The target is a thioesterase domain-containing protein, and the binder is a 74-residue minibinder.

Target sequence: MIKTALDNFPRPPCAELLGWRLLDARPGEGWIKLAFDGKPEFCNPAGFIQGGMLSAMLDDTMGPAVLVMSEGRLYTTTISMTVNFLAPAKPGPIIGEAKVTQLGKTIAFVEAKLMAEDGTVLATASASERLLEAARVVGK

Starting binder sequence: SKSSYAFFKSEEEAKAFVDYVKNKHPDGKKFNVEIIDKSGPEPIVQLELKDGYEMSDKELRKLVRRIKKEFLSL

Structure prediction before any mutation:
């Protein structure tokens, strides 16, 4: 079981909905890997997970990468996110991976991808994140 | 160290897979294998490549998929 600064924060309701689970992290590199539950309830009529739900998984991968890199000091709110949808996503497990590409004083830049269990890349994203002190915005 | 992940329908299936990797599969000696999450609907098994063995990320995923496929065919 991998321990990170995330262990000191309450699990947000959106993470519960998405089935968010930590697989691995390298705080010094600003890198994180997660699993999500690609639920049938997320699907369009064709049986593929809607892009909006994949975008939420990407966002929930990129924010925690900054929190882990800052050792729990910084929380993020997304300024902008660009997503490319590369392959249809079937229900089932989805793996998210993110890396902080630049950690500035007030803004961080992060990149992420989602993969199927077999390694197929389903979507990619880049984002700019506004940095806030975690103690000011995340209550205990 | 390099790891790949496999997802199963139940904790019982995941435990059987861990046993299969440890005790029955010829490539099992290459891995530290462990159930790392039981909280979701699909338990997660991590296969961590042991020191002294080398392969690319793609080769690792392919090997793990083959091991899982063989297990499920039993």
């Amino acid at each position: 079981m991998i321990k990170t600064a995330l262990d000191n924060f309450p699990r947000p309701p959106c993470a519960e909905l998405l089935g968010w689970r930590l697989l691995d992290a390298r705080p010094g590199e600003g890198w994180i890997k997660l699993a999500f539950d690609g639920k049938p309830e997320f699907c369009n009529p064709a049986g593929f997970i809607q892009g909006g739900m994949l975008s939420a998984m990407l966002d929930d991968t990129m924010g925690p990468a900054v929190l882990v890199m800052s050792e729990g000091r910084l929380y993020t709110t997304t300024i902008s996110m660009t997503v490319n949808f590369l392959a249809p996503a079937k229900p089932g497990p989805i793996i998210g991976e993110a890396k902080v590409t630049q950690l500035g004083k007030t803004i961080a830049f992060v990149e992420a991808k989602l993969m199927a269990e077999d390694g197929t890349v389903l979507a990619t994203a880049s984002a700019s994140e506004r940095l806030l002190e975690a103690a000011r915005v995340v209550g205990k | 160290s390099k790891s790949s992940y496999a997802f199963f329908k139940s904790e019982e299936e995941a435990k059987a897979f861990v046993d299969y990797v440890k005790n029955k599969h010829p490539d099992g000696k290459k891995f530290n294998v462990e159930i790392i999450d039981k909280s979701g609907p699909e338990p997660i098994v991590q296969l961590e490549l042991k020191d002294g063995y080398e392969m690319s990320d793609k080769e690792l995923r392919k090997l793990v998929r083959r091991i899982k496929k063989e297990f499920l065919s039993l």

Every structure here is predicted, and every change in binding is a computational model's judgement of those predicted interfaces, not a laboratory measurement.

## Mutant 1: E to F at position 42, P to K at position 43

One would expect the mutant with E to F at position 42 and P to K at position 43 to bind the target far more tightly than the starting design, so both swaps are carried forward. Position 42 is in a binder loop, where E42 rests on the target's P93 but also sits near the target's D37, another negative charge. F42 packs against the target's G92 and P93 instead, giving up a backbone hydrogen bond to the target's R21. Losing the like charge and gaining an aromatic ring probably helps. Position 43, at the start of the next strand, has no steady target contact before or after, and its share of the gain is untested.

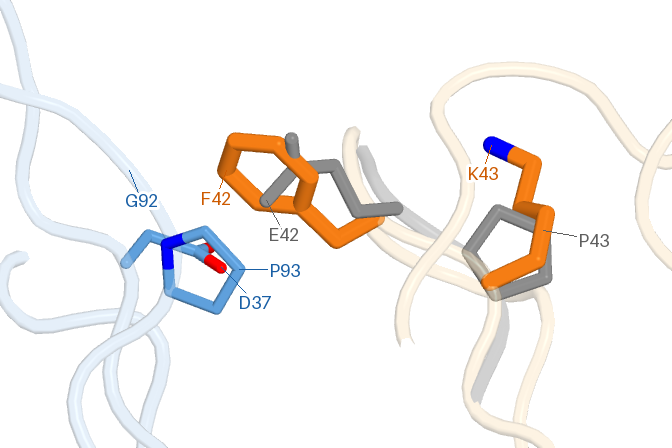
Close-up of E to F at position 42 and P to K at position 43, with the old side chains gray, the new ones orange, and the target's D37, G92 and P93 blue. Dashes in these pictures mark polar contacts in a single prediction; the description keeps to bonds found in a majority of the models.

## Mutant 2: D to Y at position 37, F to G at position 42

The binder bearing D to Y at position 37 and F to G at position 42 is predicted to underperform the best design so far, which stays as it was. Binder D37, on the second strand, forms a salt bridge with the target's R21; Y37 has no charge to offer and only grazes the target's M1. G42 has no side chain to cover G92 and P93, and makes just a slight contact with R21. Binder P41 picks up a backbone hydrogen bond to R21, which evidently does not compensate. Either loss could be responsible, and this mutant cannot separate them.

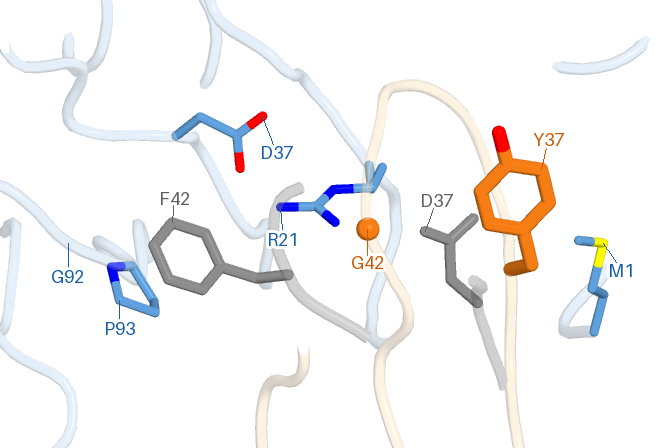
Close-up of D to Y at position 37 and F to G at position 42, with the target's M1, R21, D37, G92 and P93.

## Mutant 3: I to M at position 44

The binder with I to M at position 44 is a much weaker predicted hit than the best design so far, and the swap is dropped. I44 lies on the third strand and packs against the target's R21 and L23. M44 keeps both contacts and adds the target's A35, so the contacts don't explain the size of the drop. Both side chains are nonpolar, which means that greasiness alone is not enough at this position.

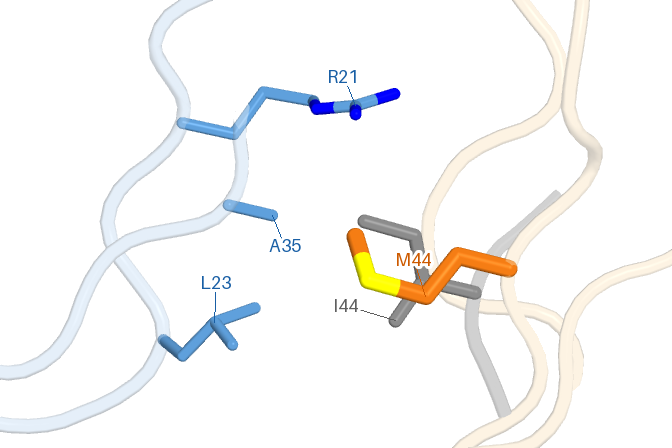
Close-up of I to M at position 44, with the target's R21, L23 and A35.

## Mutant 4: F to Y at position 42

F to Y at position 42 is worth a look, because it isn't expected to move binding to the target; the best design so far is kept. Y42 covers the target's G92 and P93 just as F42 does. The two side chains share an aromatic ring and differ by one hydroxyl, so the likely reading is that the ring does the work here and the hydroxyl adds little.

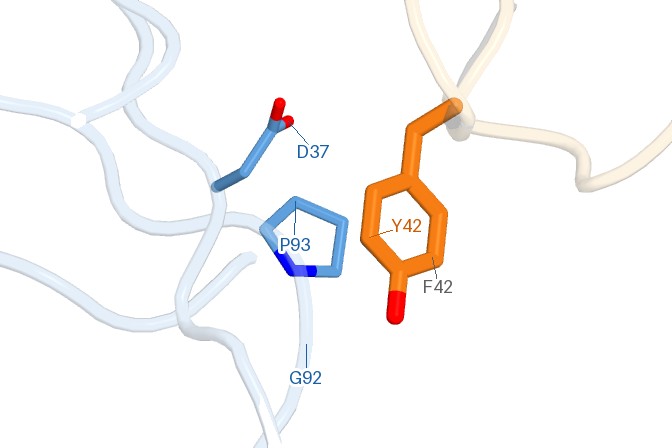
Close-up of F to Y at position 42, with the target's D37, G92 and P93.

## Mutant 5: F to I at position 7

Against the target, the mutant with F to I at position 7 is predicted to perform far worse than the best design so far, which remains in place. F7, on the first strand, packs against the target's A35, P93, I95 and E117, and its backbone hydrogen-bonds to E117. With I7, the model no longer settles on a trustworthy placement for this residue, so there are no new contacts to compare. Isoleucine is nonpolar too, but smaller and without a ring, and it may fill this largely greasy site poorly.

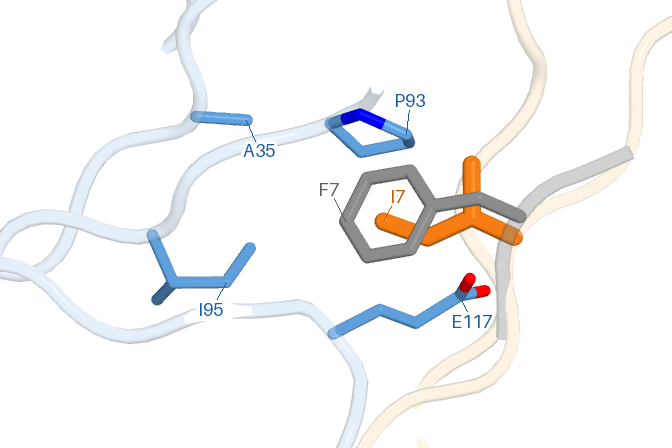
Close-up of F to I at position 7, with the target's A35, P93, I95 and E117.

## Mutant 6: P to L at position 41

Mutant: P to L at position 41; predicted classification: affinity-enhancing. The swap is carried forward. Position 41 is in the same loop as F42, and P41 packs against the target's D37. L41 keeps that packing and adds a backbone hydrogen bond to the same residue. The extra bond is a plausible source of the gain, though the contacts alone can't prove it.

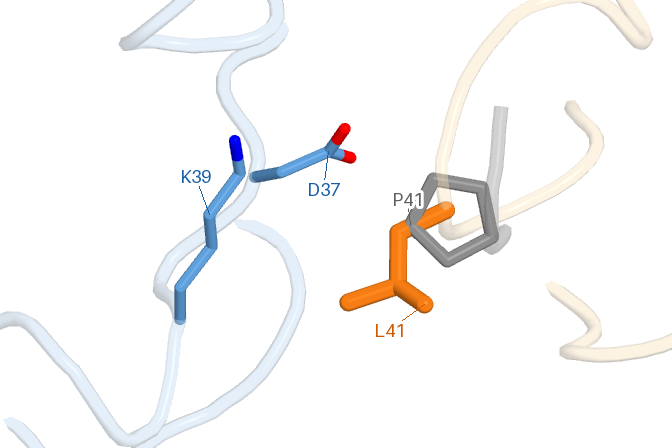
Close-up of P to L at position 41, with the target's D37 and K39.

## Mutant 7: R to L at position 61

One would expect the mutant with R to L at position 61 to bind the target more tightly than the best design so far, and L61 is carried forward. R61, on the second helix, packs against the target's G119. L61 makes only glancing contact with the target's E117, D118 and G119, so its own contacts are not an obvious improvement. Nearby, binder R65 gains a salt bridge with E117. That is the clearest visible change, but whether it drives the result is left open.

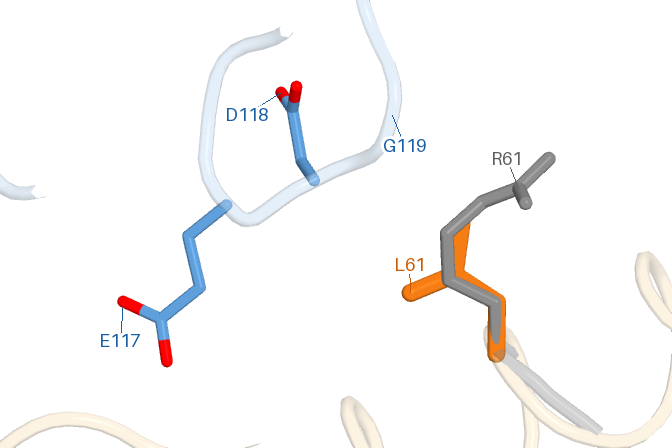
Close-up of R to L at position 61, with the target's E117, D118 and G119.

## Mutant 8: A to P at position 6

The binder bearing A to P at position 6 is predicted to underperform the best design so far, and A6 is retained. This first-strand residue touches the target's E117 only lightly, and P6 does the same. The differences are elsewhere: F42 loses a backbone hydrogen bond to the target's D37, and R65 loses both its packing and its salt bridge with E117. Proline restricts the backbone and generally suits strands poorly, so the harm may well be indirect.

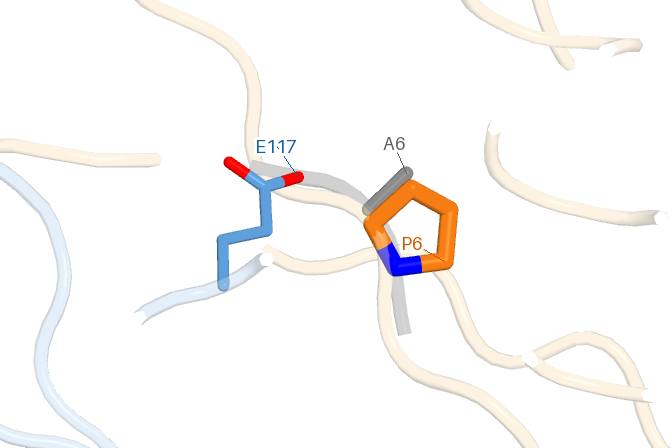
Close-up of A to P at position 6, with the target's E117.

## Mutant 9: F to L at position 42

The binder with F to L at position 42 is a weaker predicted hit than the best design so far, so F42 stays. In this background F42 packs against the target's D37, G92 and P93, and its backbone hydrogen-bonds to R21 and D37. L42 keeps both hydrogen bonds and the packing on D37 and P93, but loses G92. L61 gains packing on the target's D118, without rescuing the design. Leucine is greasy but has no flat ring, which is probably what the site misses.

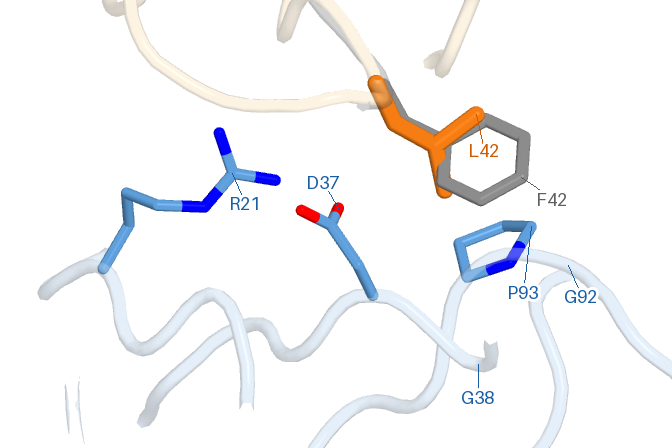
Close-up of F to L at position 42, with the target's R21, D37, G38, G92 and P93.

## Mutant 10: D to P at position 37

D to P at position 37 is worth a look, because it is expected to impair binding to the target; the best design so far is unchanged. P37 packs against the target's M1, but it cannot replace the salt bridge that binder D37 makes with the target's R21. F42 also loses its backbone hydrogen bond to the target's D37. The missing negative charge opposite R21 is the likeliest cause.

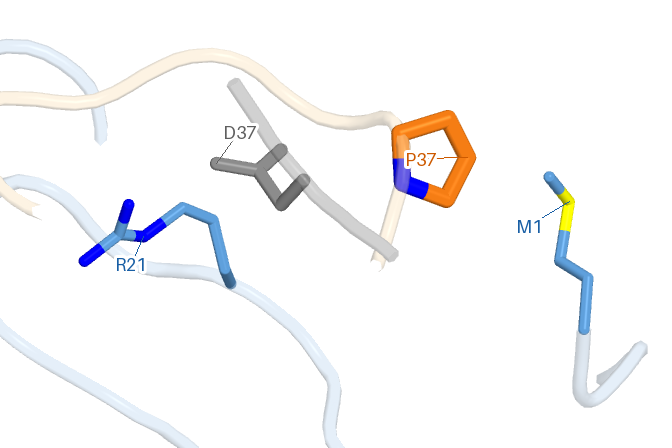
Close-up of D to P at position 37, with the target's M1 and R21.

## Mutant 11: F to Y at position 42

Against the target, the mutant with F to Y at position 42, now tried alongside L41 and L61, is predicted to perform on par with the best design so far, which keeps F42. Y42 reproduces every listed contact: backbone hydrogen bonds to the target's R21 and D37, and packing on D37, G92 and P93. As in the earlier background, the aromatic ring appears to matter and the added hydroxyl does not.

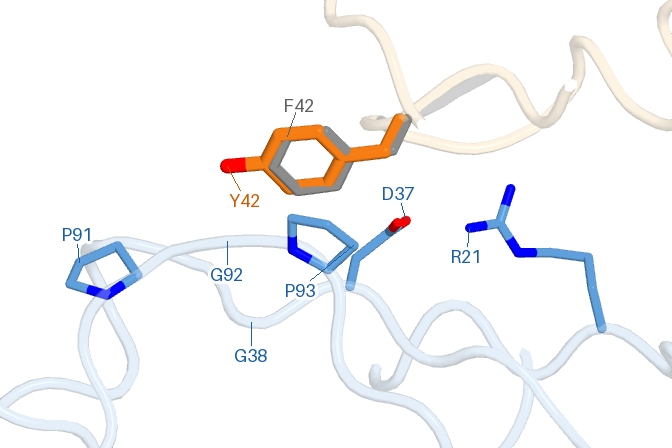
Close-up of F to Y at position 42, with the target's R21, D37, G38, P91, G92 and P93.

## Mutant 12: R to Y at position 65, K to G at position 68

Mutant: R to Y at position 65 and K to G at position 68; predicted classification: strongly affinity-reducing. Neither swap is kept. Both residues are on the second helix, and each makes a salt bridge with the target's E117. Y65 still packs against E117 and D118, while G68 reaches nothing. L61 gains packing on D118 and G119, yet the design falls well behind. Removing both positive charges facing E117 is a reasonable explanation, but the pair doesn't show which one matters more.

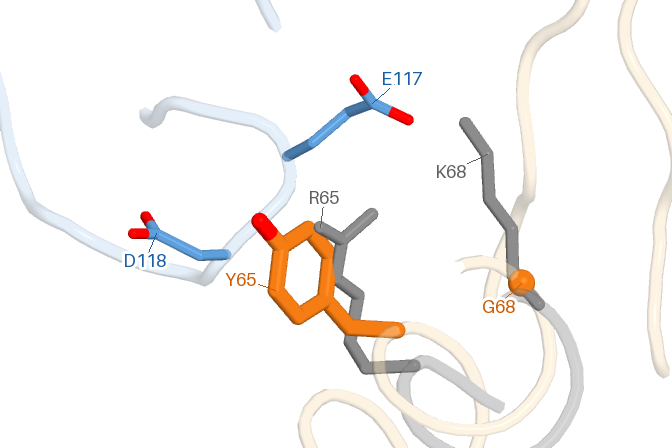
Close-up of R to Y at position 65 and K to G at position 68, with the target's E117 and D118.

## Mutant 13: L to M at position 41

One would expect the mutant with L to M at position 41 to bind the target about as tightly as the best design so far, which stays in place. M41 keeps the backbone hydrogen bond to the target's D37 and the packing there, and also reaches the target's K39. F42 loses its own backbone hydrogen bond to D37. These changes may offset each other; at any rate, the loop seems to accept either of these flexible, nonpolar side chains.

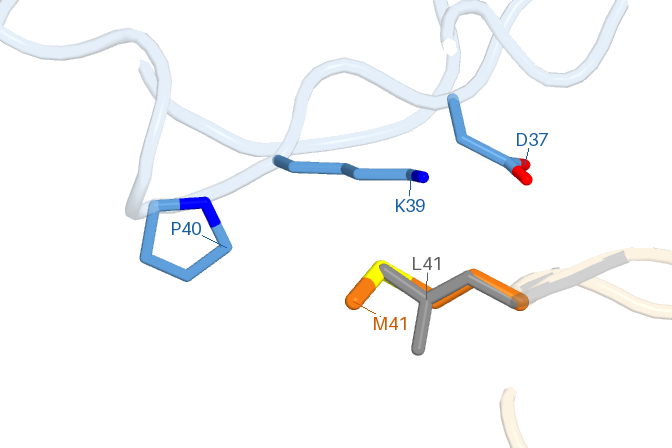
Close-up of L to M at position 41, with the target's D37, K39 and P40.

## Mutant 14: D to N at position 37, F to Y at position 42

The binder bearing D to N at position 37 and F to Y at position 42 is predicted to underperform the best design so far, and neither swap is adopted. N37 is close to aspartate in size but uncharged: the salt bridge with the target's R21 disappears and only a light touch remains. Y42 keeps its packing on the target's D37, G92 and P93 but loses its backbone hydrogen bonds to R21 and D37. Since Y42 alone is neutral, suspicion falls on N37.

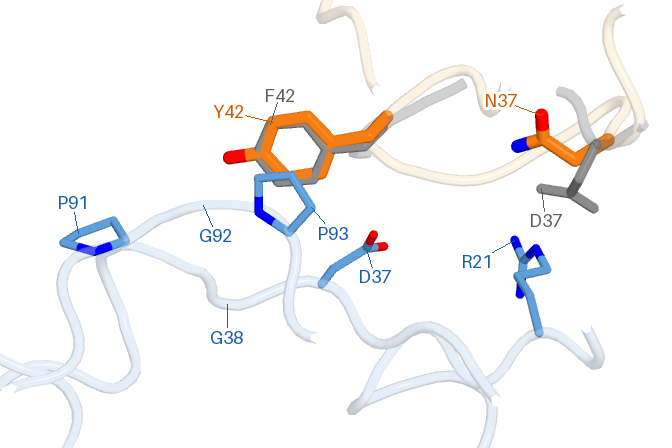
Close-up of D to N at position 37 and F to Y at position 42, with the target's R21, D37, G38, P91, G92 and P93.

## Mutant 15: D to E at position 37

The binder with D to E at position 37 is a weaker predicted hit than the best design so far, so binder D37 remains. E37 has the same charge on a longer side chain. It still packs against the target's R21, but the salt bridge is no longer seen. Binder S39 gains a backbone hydrogen bond to R21, while F42 loses its one to the target's D37. Length, as well as charge, seems to count here.

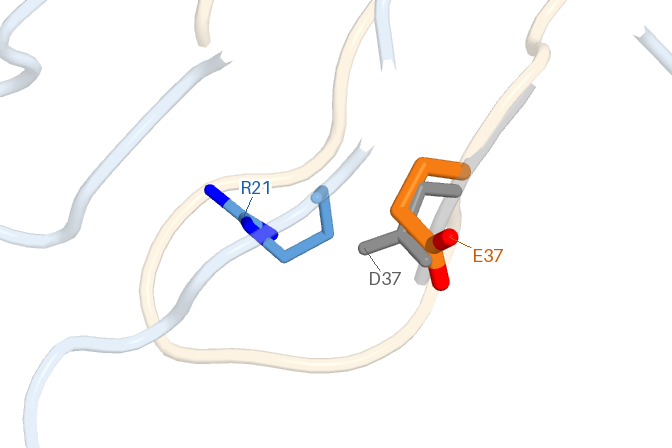
Close-up of D to E at position 37, with the target's R21.

## Mutant 16: R to L at position 65

R to L at position 65 is worth a look, because it isn't expected to move binding to the target; R65 is kept. L65 still packs against the target's E117 and D118 but gives up the salt bridge with E117. With K68 still in place, that particular salt bridge looks dispensable, perhaps because the packing survives.

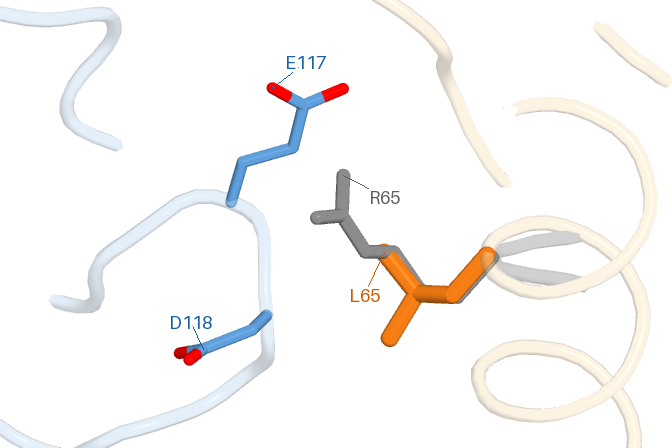
Close-up of R to L at position 65, with the target's E117 and D118.

## Mutant 17: F to M at position 7

Against the target, the mutant with F to M at position 7 is predicted to perform worse than the best design so far, which keeps F7. M7 retains its backbone hydrogen bond to the target's E117 and its packing on P93, I95 and E117, but loses A35. L61 gains packing on D118, again without compensating. Methionine is nonpolar and fairly long but has no aromatic ring, so it probably fills the site less completely.

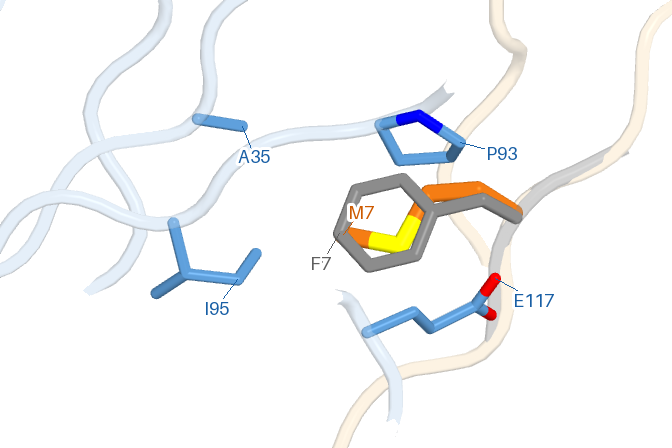
Close-up of F to M at position 7, with the target's A35, P93, I95 and E117.

## Mutant 18: A to M at position 6, K to L at position 68

Mutant: A to M at position 6 and K to L at position 68; predicted classification: strongly affinity-reducing. The best design so far stands. M6 loses the light touch on the target's E117, and L68, having no charge, loses the salt bridge with it. R65 also loses its packing and salt bridge with E117, and F42 its backbone hydrogen bond to the target's D37. The weakened contact around E117 likely contributes, but the two swaps can't be told apart.

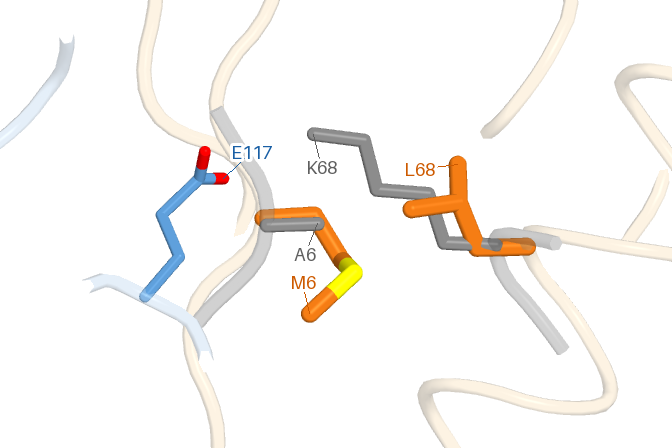
Close-up of A to M at position 6 and K to L at position 68, with the target's E117.

## The overall best design

The best design overall carries four changes from the start: L41, F42, K43 and L61. It is predicted to bind far more tightly than the starting design, and its modelled interface is a confident one.

Final binder sequence: SKSSYAFFKSEEEAKAFVDYVKNKHPDGKKFNVEIIDKSGLFKIVQLELKDGYEMSDKELLKLVRRIKKEFLSL

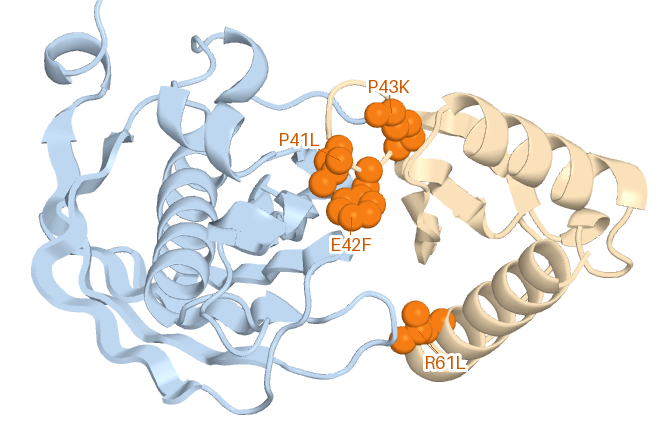
The whole final complex, with the target pale blue, the binder pale orange, and the side chains that differ from the start shown as orange spheres.

## What this target wants from a binder

The predictions favor an aromatic side chain at position 42, against the target's G92 and P93. Phenylalanine and tyrosine are interchangeable there, leucine is weaker, and the original glutamate sits close to the target's D37, a like charge best avoided. Glycine also appears in a weaker design, though alongside another swap.

Position 7 favors phenylalanine, which packs among the target's A35, P93, I95 and E117. Methionine costs binding and isoleucine costs far more. Position 44 favors isoleucine against R21 and L23; methionine is much worse there, for reasons the contacts don't reveal.

Position 37 favors aspartate, paired with the target's R21. Proline and glutamate are both worse, and the designs with tyrosine or asparagine fall back too, though each of those carries a second swap. The predictions favor keeping both the charge and the short side chain.

At position 41, leucine improves on proline, and methionine does as well as leucine. On the second helix, leucine is favored over arginine at position 61, while position 65 tolerates either. K68 faces the target's E117, and both designs that lose it fare far worse, but always with another swap, so keeping a positive charge there is prudent rather than proven. Position 6 favors a small alanine over proline; methionine there is tested only together with the loss of K68.

Two points remain open. K43 arrives together with F42 and is never tested alone. Y5, which packs on the target's L23 and hydrogen-bonds to its backbone in the final model, is never changed, so its importance is inferred only from its contacts.